# Nanobody variants against a Bacteroidales HMA domain-containing protein

The target was an HMA domain-containing protein from Bacteroidales.

Target sequence: MNMKIFVISFILMLSAGFTLNAQDKKGLKSDKETVVFTVSMTCENCQKRIEKNIAFEKGVTDMKVNLDDKTVTIEFKNSQTTVDKLKAAIEKLGYEVAVKTDKKIEAKK

Starting nanobody: QLQLVESGGGLVQAGGSMRLSCAASRNVRDYLVGWHRQAPGKQRELVAKIDDDGTDYADSVKGRFTISRDNTKNTVYLQMNSLKVEDTAVYYCAAYRSYSWRKYWGQGTQVTVSS

Structure prediction before any mutation:
């Protein structure tokens, strides 16, 4: 009796974890990545030009431009595009672009 | 929080016209607004976009489609003329605003062009 109750309690804890693994599809989408670029933009027209040309770029799910610190943050589906393709898309507009985000930033979260 | 609702889709014969509407829950004057479409088995593609600086179109629809907006109704339109069977798709409205970290999408409206 007590072993069955203990096993049931253990199984319920695993089932709660397993229920999470049985998938809220939103919780398991590893397809999305975020990259931060530094971009040689100096004005509001530069920001608008980047937004107009990149916000609807294939694979981009979100974008934020910060003119004050000259960054462009892009959330994207890595099955549809790459950091290199996004970098090239901004460079085609005539800006210098460098990747600011690196993999070790995730470790501090 | 911006909500977008597409309407105006349906069945139309090739060569016909149709106007789609994207109703926004608030004014979108400061947004870049785009119409996209997804045909069966294909990836979603940008069709047309509009902001305060102007409009732009995919090559496949230039001269046939017109994007416009009515800020008094918080609505963006896609006028589709000379429709082809190839224009059959679910059409989606999307919007983006500066300093936003998200795009907003509508639910889509089906357009079916029959020969």
């Amino acid at each position: 009796m007590n072993m069955k109750i203990f096993v049931i309690s253990f199984i319920l804890m695993l089932s709660a974890g397993f229920t999470l693994n049985a998938q809220d599809k939103k919780g398991l989408k590893s397809d999305k990545e975020t990259v931060v670029f530094t971009v040689s933009m100096t004005c509001e027209n530069c920001q608008k030009r980047i937004e107009k040309n990149i916000a609807f770029e294939k694979g981009v799910t979100d974008m934020k431009v910060n003119l004050d610190d000259k960054t462009v943050t892009i959330e994207f589906k890595n099955s549809q595009t790459t950091v290199d393709k996004l970098k090239a898309a901004i460079e085609k507009l005539g800006y210098e672009v460098a990747v600011k985000t690196d993999k070790k930033i995730e470790a501090k979260k | 929080q911006l909500q977008l609702v597409e309407s105006g889709g349906g069945l139309v014969q090739a060569g016909g016209s149709m106007r789609l509407s994207c109703a926004a829950s608030r004014n979108v004057r400061d947004y870049l607004v785009g119409w996209h479409r997804q045909a069966p088995g294909k990836q979603r593609e940008l069709v047309a976009k509009i902001d305060d600086d102007g409009t732009d179109y995919a090559d496949s629809v230039k001269g046939r489609f017109t994007i416009s907006r009515d800020n008094t109704k918080n609505t963006v339109y896609l006028q589709m003329n000379s429709l082809k069977v190839e224009d059959t798709a679910v059409y989606y409205c999307a919007a983006y605003r500066s300093y936003s970290w998200r795009k907003y999408w509508g639910q889509g409206t089906q357009v079916t062009v029959s020969s």

Every structure and binding outcome described here was computed, not measured.

## CDR2 and CDR3 near target Gln47 and Lys48

In trial 1, D52E ranked level with the starting design, which remained the reference, the best design so far and the basis for each new variant. Binder Asp52 in CDR2 had formed a salt bridge with target Lys48, whereas the longer glutamate found no stable partner. The bridge therefore appeared dispensable.

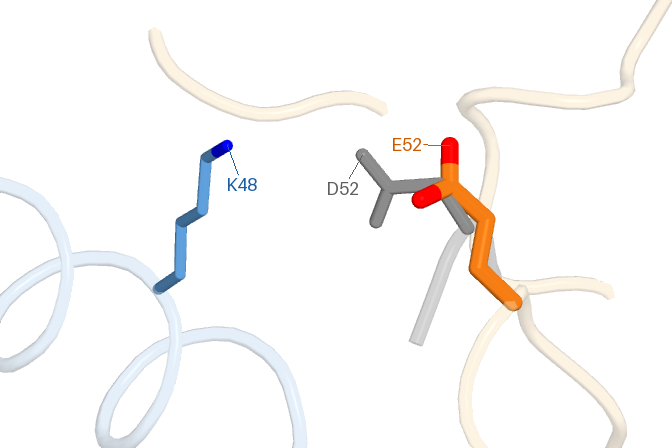
D52E is shown with the old side chain in gray, the new one in orange and target Lys48 in blue. In every panel, a dashed line is a polar contact in that particular model; the text counts only contacts that most of the models share.

Y99D, in trial 2, was predicted to be tolerated but was not carried forward. Binder Tyr99 in CDR3 had lain against target Gln47 and hydrogen-bonded to it. Aspartate kept neither contact, suggesting that the ring contributed little.

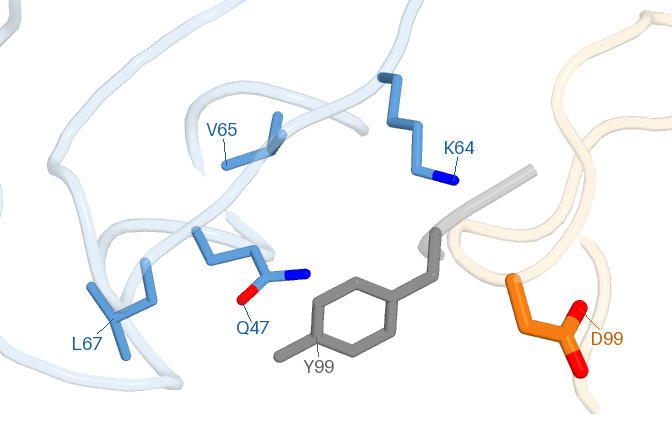
Y99D is shown with target Gln47, Lys64, Val65 and Leu67.

## The surface around target Ala55 and Phe56

Trial 3 combined L32V/A94L and ranked lower. Binder Leu32 in CDR1 had contacted target Lys52 and Phe56, and binder Ala94 in CDR3 had met the same phenyl ring. The variant could not be placed reliably on the target. Leucine may have crowded the ring, but neither mutation was tested alone.

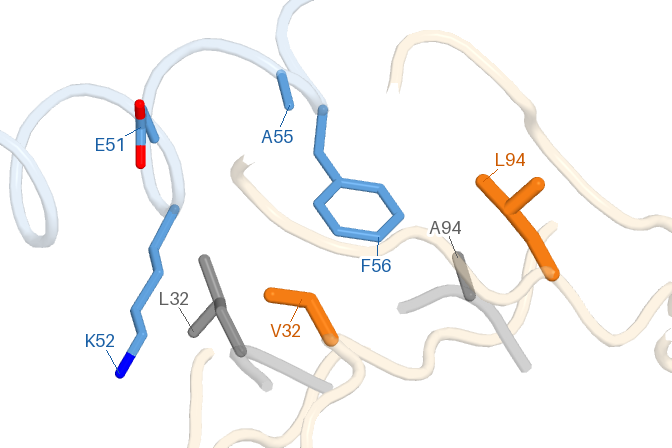
L32V/A94L is shown with target Glu51, Lys52, Ala55 and Phe56.

Y96N/S100Q was predicted to be damaging in trial 4. In CDR3, Tyr96 had rested on target Glu51, Ala55 and Met63 and hydrogen-bonded to the Met63 backbone, while binder Ser100 only grazed the target. No dependable complex emerged. Loss of the broad aromatic surface was a plausible cause, although the two effects were not separated.

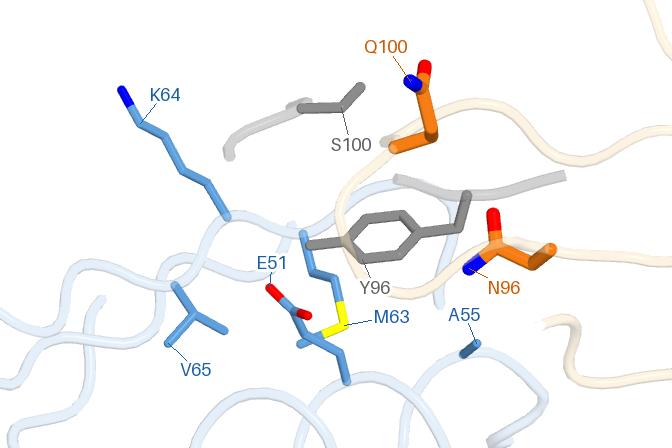
Y96N/S100Q is shown with target Glu51, Ala55, Met63, Lys64 and Val65.

In trial 5, K49E/Y96H also ranked below the reference. Binder Lys49 in CDR2 had lain along target Lys52 and Phe56, donating a hydrogen bond to the Lys52 backbone. Glutamate reversed the charge and removed that donor, while histidine offered a smaller, more polar ring at position 96. Either could have mattered, and the variant's binding geometry was uncertain.

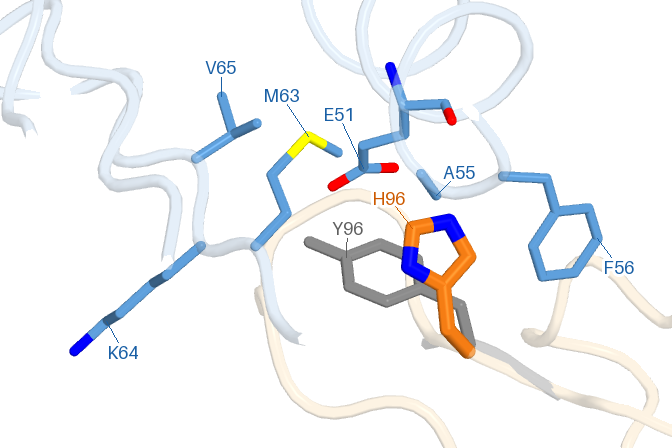
Y96H, with the variant laid onto the reference pose, is shown near target Glu51, Ala55, Phe56 and Met63.

## CDR2 at target Lys52

D51V left the ranking essentially unchanged in trial 6 and was not retained. The salt bridge from binder Asp51 to target Lys52 gave way to nonpolar contact with that lysine. Binder Asp52 and Tyr99 lost their polar links to the target, while binder Trp101 gained contact with target Asp62 and Met63, possibly in compensation.

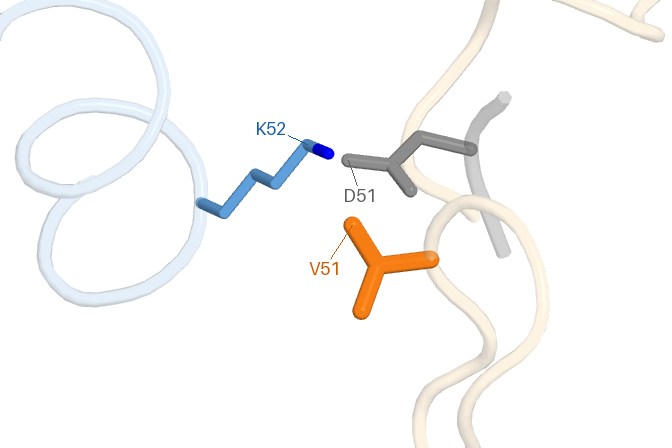
D51V is shown with target Lys52.

## CDR3 at target Gln47 and the Thr61–Val65 strand

Trial 7 introduced Y99H, which was predicted to be tolerated without displacing the reference. Histidine preserved both the packing and the hydrogen bond with target Gln47. Binder Trp101 again met target Asp62 and Met63, but other CDR3 contacts with those residues, including hydrogen bonds, disappeared.

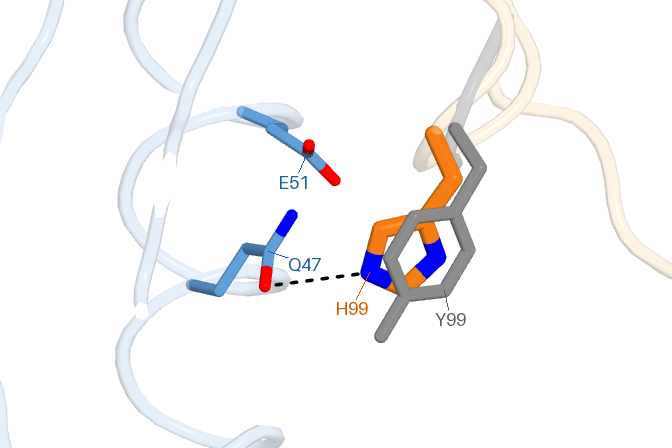
Y99H is shown with target Gln47 and Glu51, with the old binder laid onto the new pose.

With W101H in trial 8, the ranking again held steady and the reference stayed. Histidine leaned on target Lys64 as tryptophan had, so a smaller ring seemed sufficient there. Neighboring binder residues lost some contacts with target Gln47 and Asp62 at no evident cost.

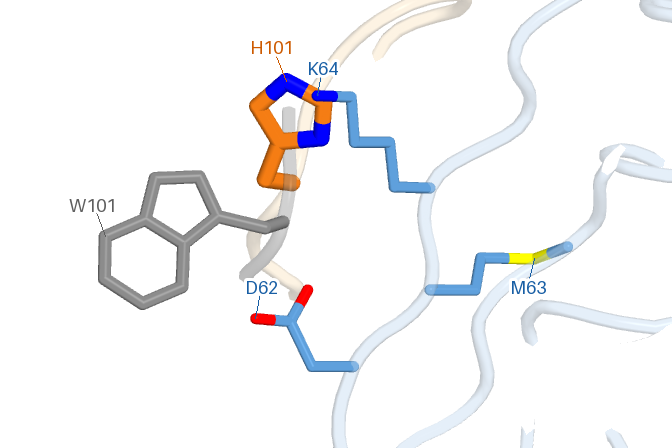
W101H is shown with target Asp62, Met63 and Lys64.

K103I ranked higher in trial 9 and became the reference. Binder Lys103 had hydrogen-bonded to the backbone of target Ala55 and Val60 and touched Phe56 and Thr61. Isoleucine gave up those bonds, fitted against target Thr61 and Asp62, and kept the main-chain hydrogen bond to Asp62. Binder Trp101 added contacts with target Asp62 and Met63, and binder Asp51 with target Lys52, while binder Arg102 lost its packing on Asp62. A nonpolar side chain may have suited this site because it is less costly to shield from water than a charged one.

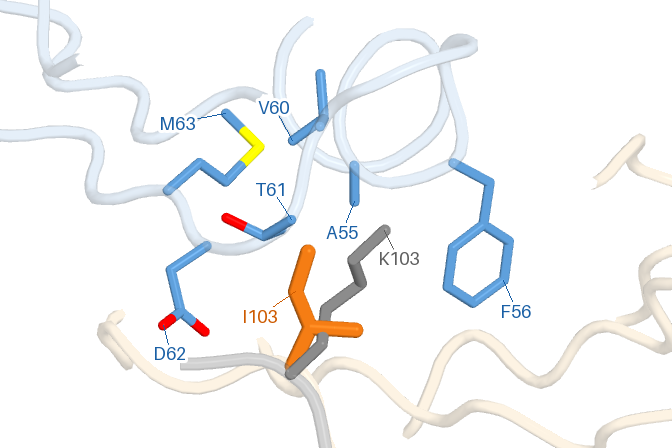
K103I is shown with target Ala55, Phe56, Val60, Thr61 and Asp62.

In trial 10, L32V/I103Y ranked alongside the new reference and was not kept. Valine retained leucine's contacts with target Lys52 and Phe56, which pointed to A94L as the likelier problem in trial 3. Tyrosine still covered target Thr61 and Asp62 and also reached Ala55 and Phe56, hydrogen-bonding to the Ala55 backbone. Meanwhile, binder Asp51 lost its salt bridge and binder Trp101 part of its hold on the strand.

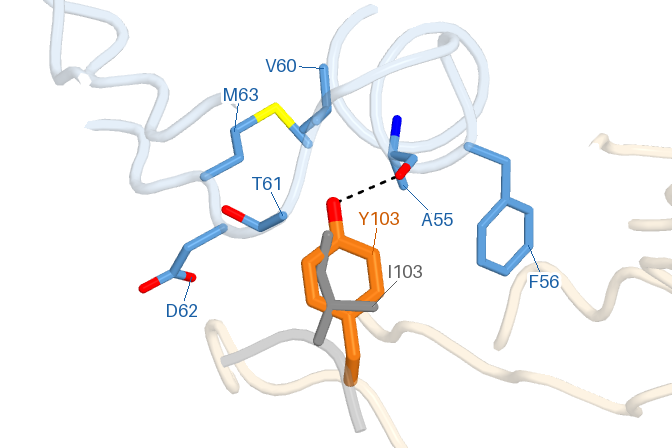
I103Y is shown with target Ala55, Phe56, Thr61 and Asp62.

## The CDR2 turn and the CDR3 contact face

D53G/T55A was predicted to be advantageous in trial 11, and both mutations entered the reference. Before and after, binder position 53 only brushed target Lys52, and binder position 55 had no lasting contact. However, binder Asp56 gained a salt bridge to Lys52, while framework Gln43 lost contact with target Gln80. The benefit may have come indirectly, through a rearranged CDR2 turn.

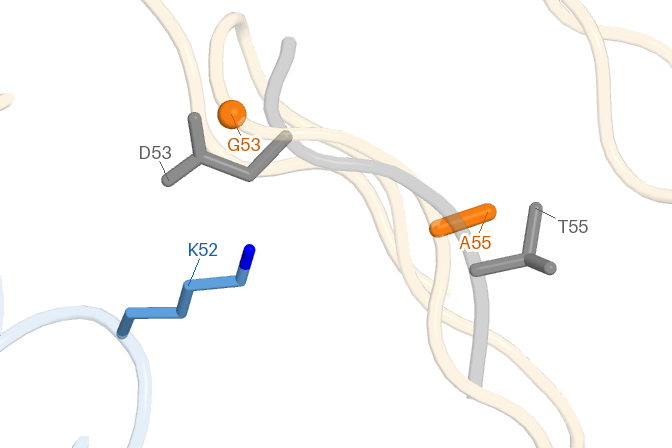
D53G/T55A is shown with target Lys52.

Trial 12 tested W101F, which ranked about the same and was not adopted. In the reference, Trp101 spanned target Asp62, Met63, Lys64, Thr73 and Glu75, and its backbone paired with that of Met63. Phenylalanine lost the pairing and the Glu75 contact. New polar links from binder Tyr99 to target Gln47 and from binder Arg102 to target Asp62 may have offset this.

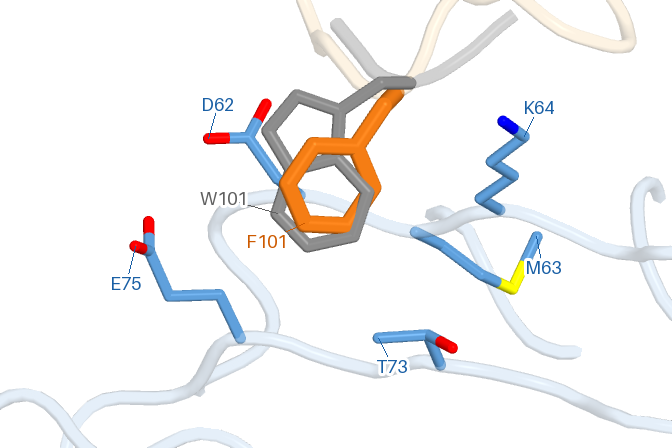
W101F is shown with target Asp62, Met63, Lys64, Thr73 and Glu75.

A94F/R102H ranked far lower in trial 13. Binder Ala94 had sat against target Phe56, whereas binder Arg102 had only skimmed target Asp62. As in trial 3, a variant with a larger residue at position 94 had no reliable placement. This suggested little room beside Phe56, although both trials included a second mutation.

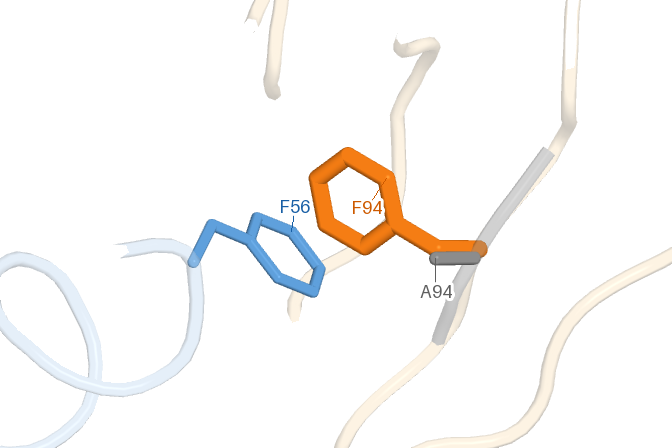
A94F, with the variant laid onto the reference pose, is shown beside target Phe56.

In trial 14, G53V/W101F was predicted to be damaging. Valine lost glycine's marginal contact with target Lys52, and phenylalanine kept only target Lys64 among tryptophan's partners. Because W101F alone had been tolerated, the result implicated G53V, alone or in combination. A branched side chain may have restricted the turn.

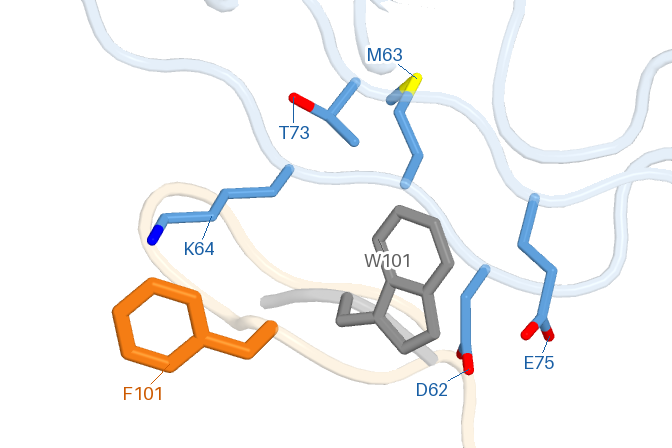
W101F is shown against target Asp62, Met63, Lys64, Thr73 and Glu75.

Trial 15, G53D/I103N, ranked far below the reference. Binder Asp53 formed a salt bridge with target Lys48 that glycine could not. Binder Asn103 hydrogen-bonded to the target Ala55 backbone but lost isoleucine's packing on Asp62. The added polar bonds apparently did not make up for reduced turn flexibility, reduced nonpolar surface, or both.

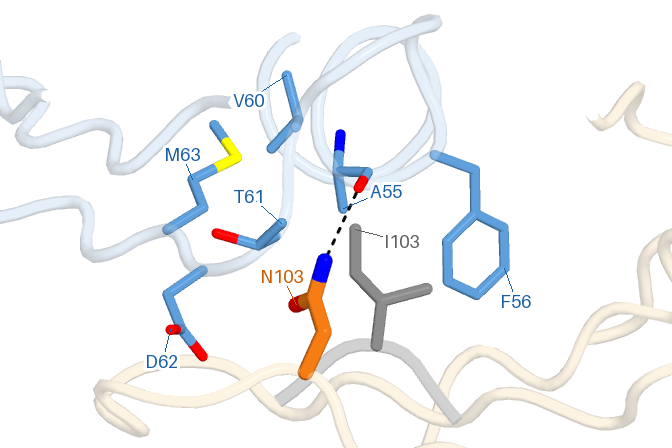
I103N is shown with target Ala55, Phe56, Thr61 and Asp62.

## CDR1 beside target Phe56

V33P was predicted to be severely damaging in trial 16. Binder Val33 had made only glancing contact with target Phe56, so direct contacts did not explain why the variant yielded no credible complex. Proline lacks a backbone amide hydrogen and may have distorted the segment carrying binder Leu32.

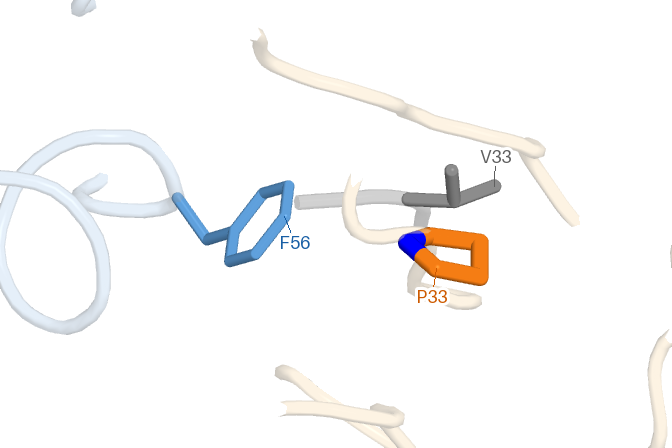
V33P is shown with target Phe56.

## The CDR3 tip

In trial 17, Y99L ranked higher and was carried forward. Binder Tyr99 had by then contacted only target Gln47. Leucine kept that contact, reached target Leu67 and used its backbone to hydrogen-bond to target Glu51 and Lys64. Binder Ser98 also gained a hydrogen bond to Gln47. Replacing the ring may have let the loop settle closer.

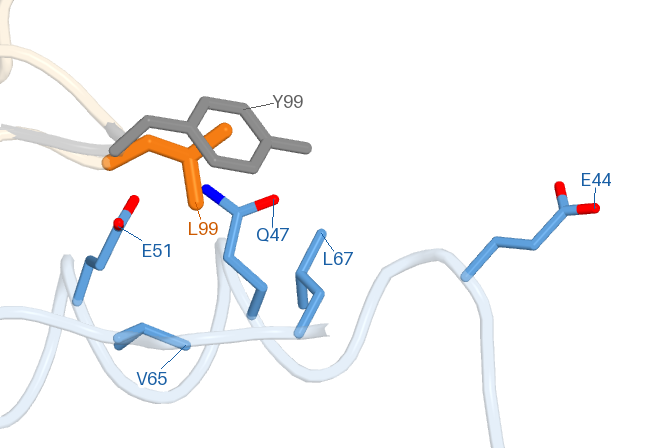
Y99L is shown with target Glu44, Gln47, Glu51, Val65 and Leu67.

L99G/R102D was predicted to be advantageous in trial 18 and became the reference. Glycine kept the backbone bonds to target Glu51 and Lys64, although leucine's packing and the bond from binder Ser98 to target Gln47 vanished. Binder Asp102 placed a like charge near target Asp62, which arginine had scarcely contacted. These contacts did not explain the gain, and neither mutation could be credited alone.

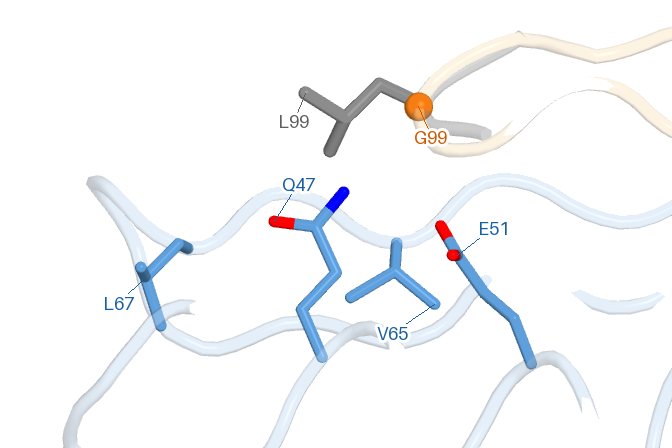
L99G is shown with target Gln47, Glu51, Val65 and Leu67.

## The whole interface

The best design overall carried D53G/T55A/Y99G/R102D/K103I. It ranked far higher than the start, and its interface was predicted with confidence.

Final nanobody: QLQLVESGGGLVQAGGSMRLSCAASRNVRDYLVGWHRQAPGKQRELVAKIDDGGADYADSVKGRFTISRDNTKNTVYLQMNSLKVEDTAVYYCAAYRSGSWDIYWGQGTQVTVSS

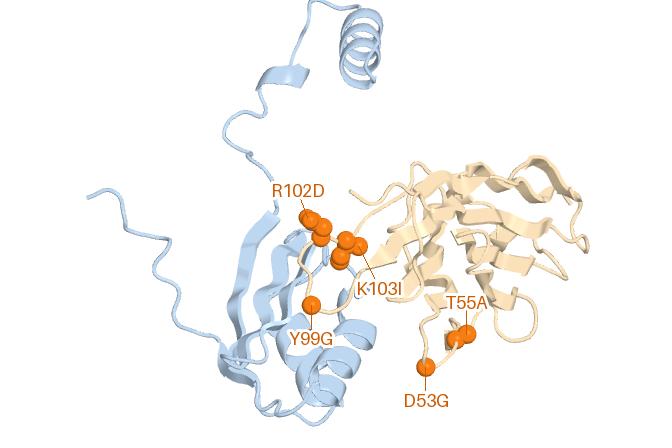
The final complex is shown with the target in pale blue, the binder in pale orange and side chains that differ from the start as orange spheres.

The predictions favored a binder that surrounded target Phe56 with Leu32, His36, Leu46, Lys49 and a small Ala94, and laid the aromatic Tyr96 across target Glu51, Ala55 and Met63. Along the target strand, they favored a ring at binder position 101 and a largely nonpolar residue at 103, such as isoleucine. At binder position 99, leucine or glycine allowed backbone hydrogen bonds that seemed more useful than a ring. In CDR2, Gly53 with Ala55 was preferred, and nearby aspartates paired with target Lys48 and Lys52, although binder Asp51 and Asp52 were each replaceable.

The predictions disfavored proline at binder position 33. With less certainty, because the mutations came in pairs, they also disfavored bulk at 94, valine or aspartate at 53, glutamate at 49, smaller polar residues at 96 and asparagine at 103.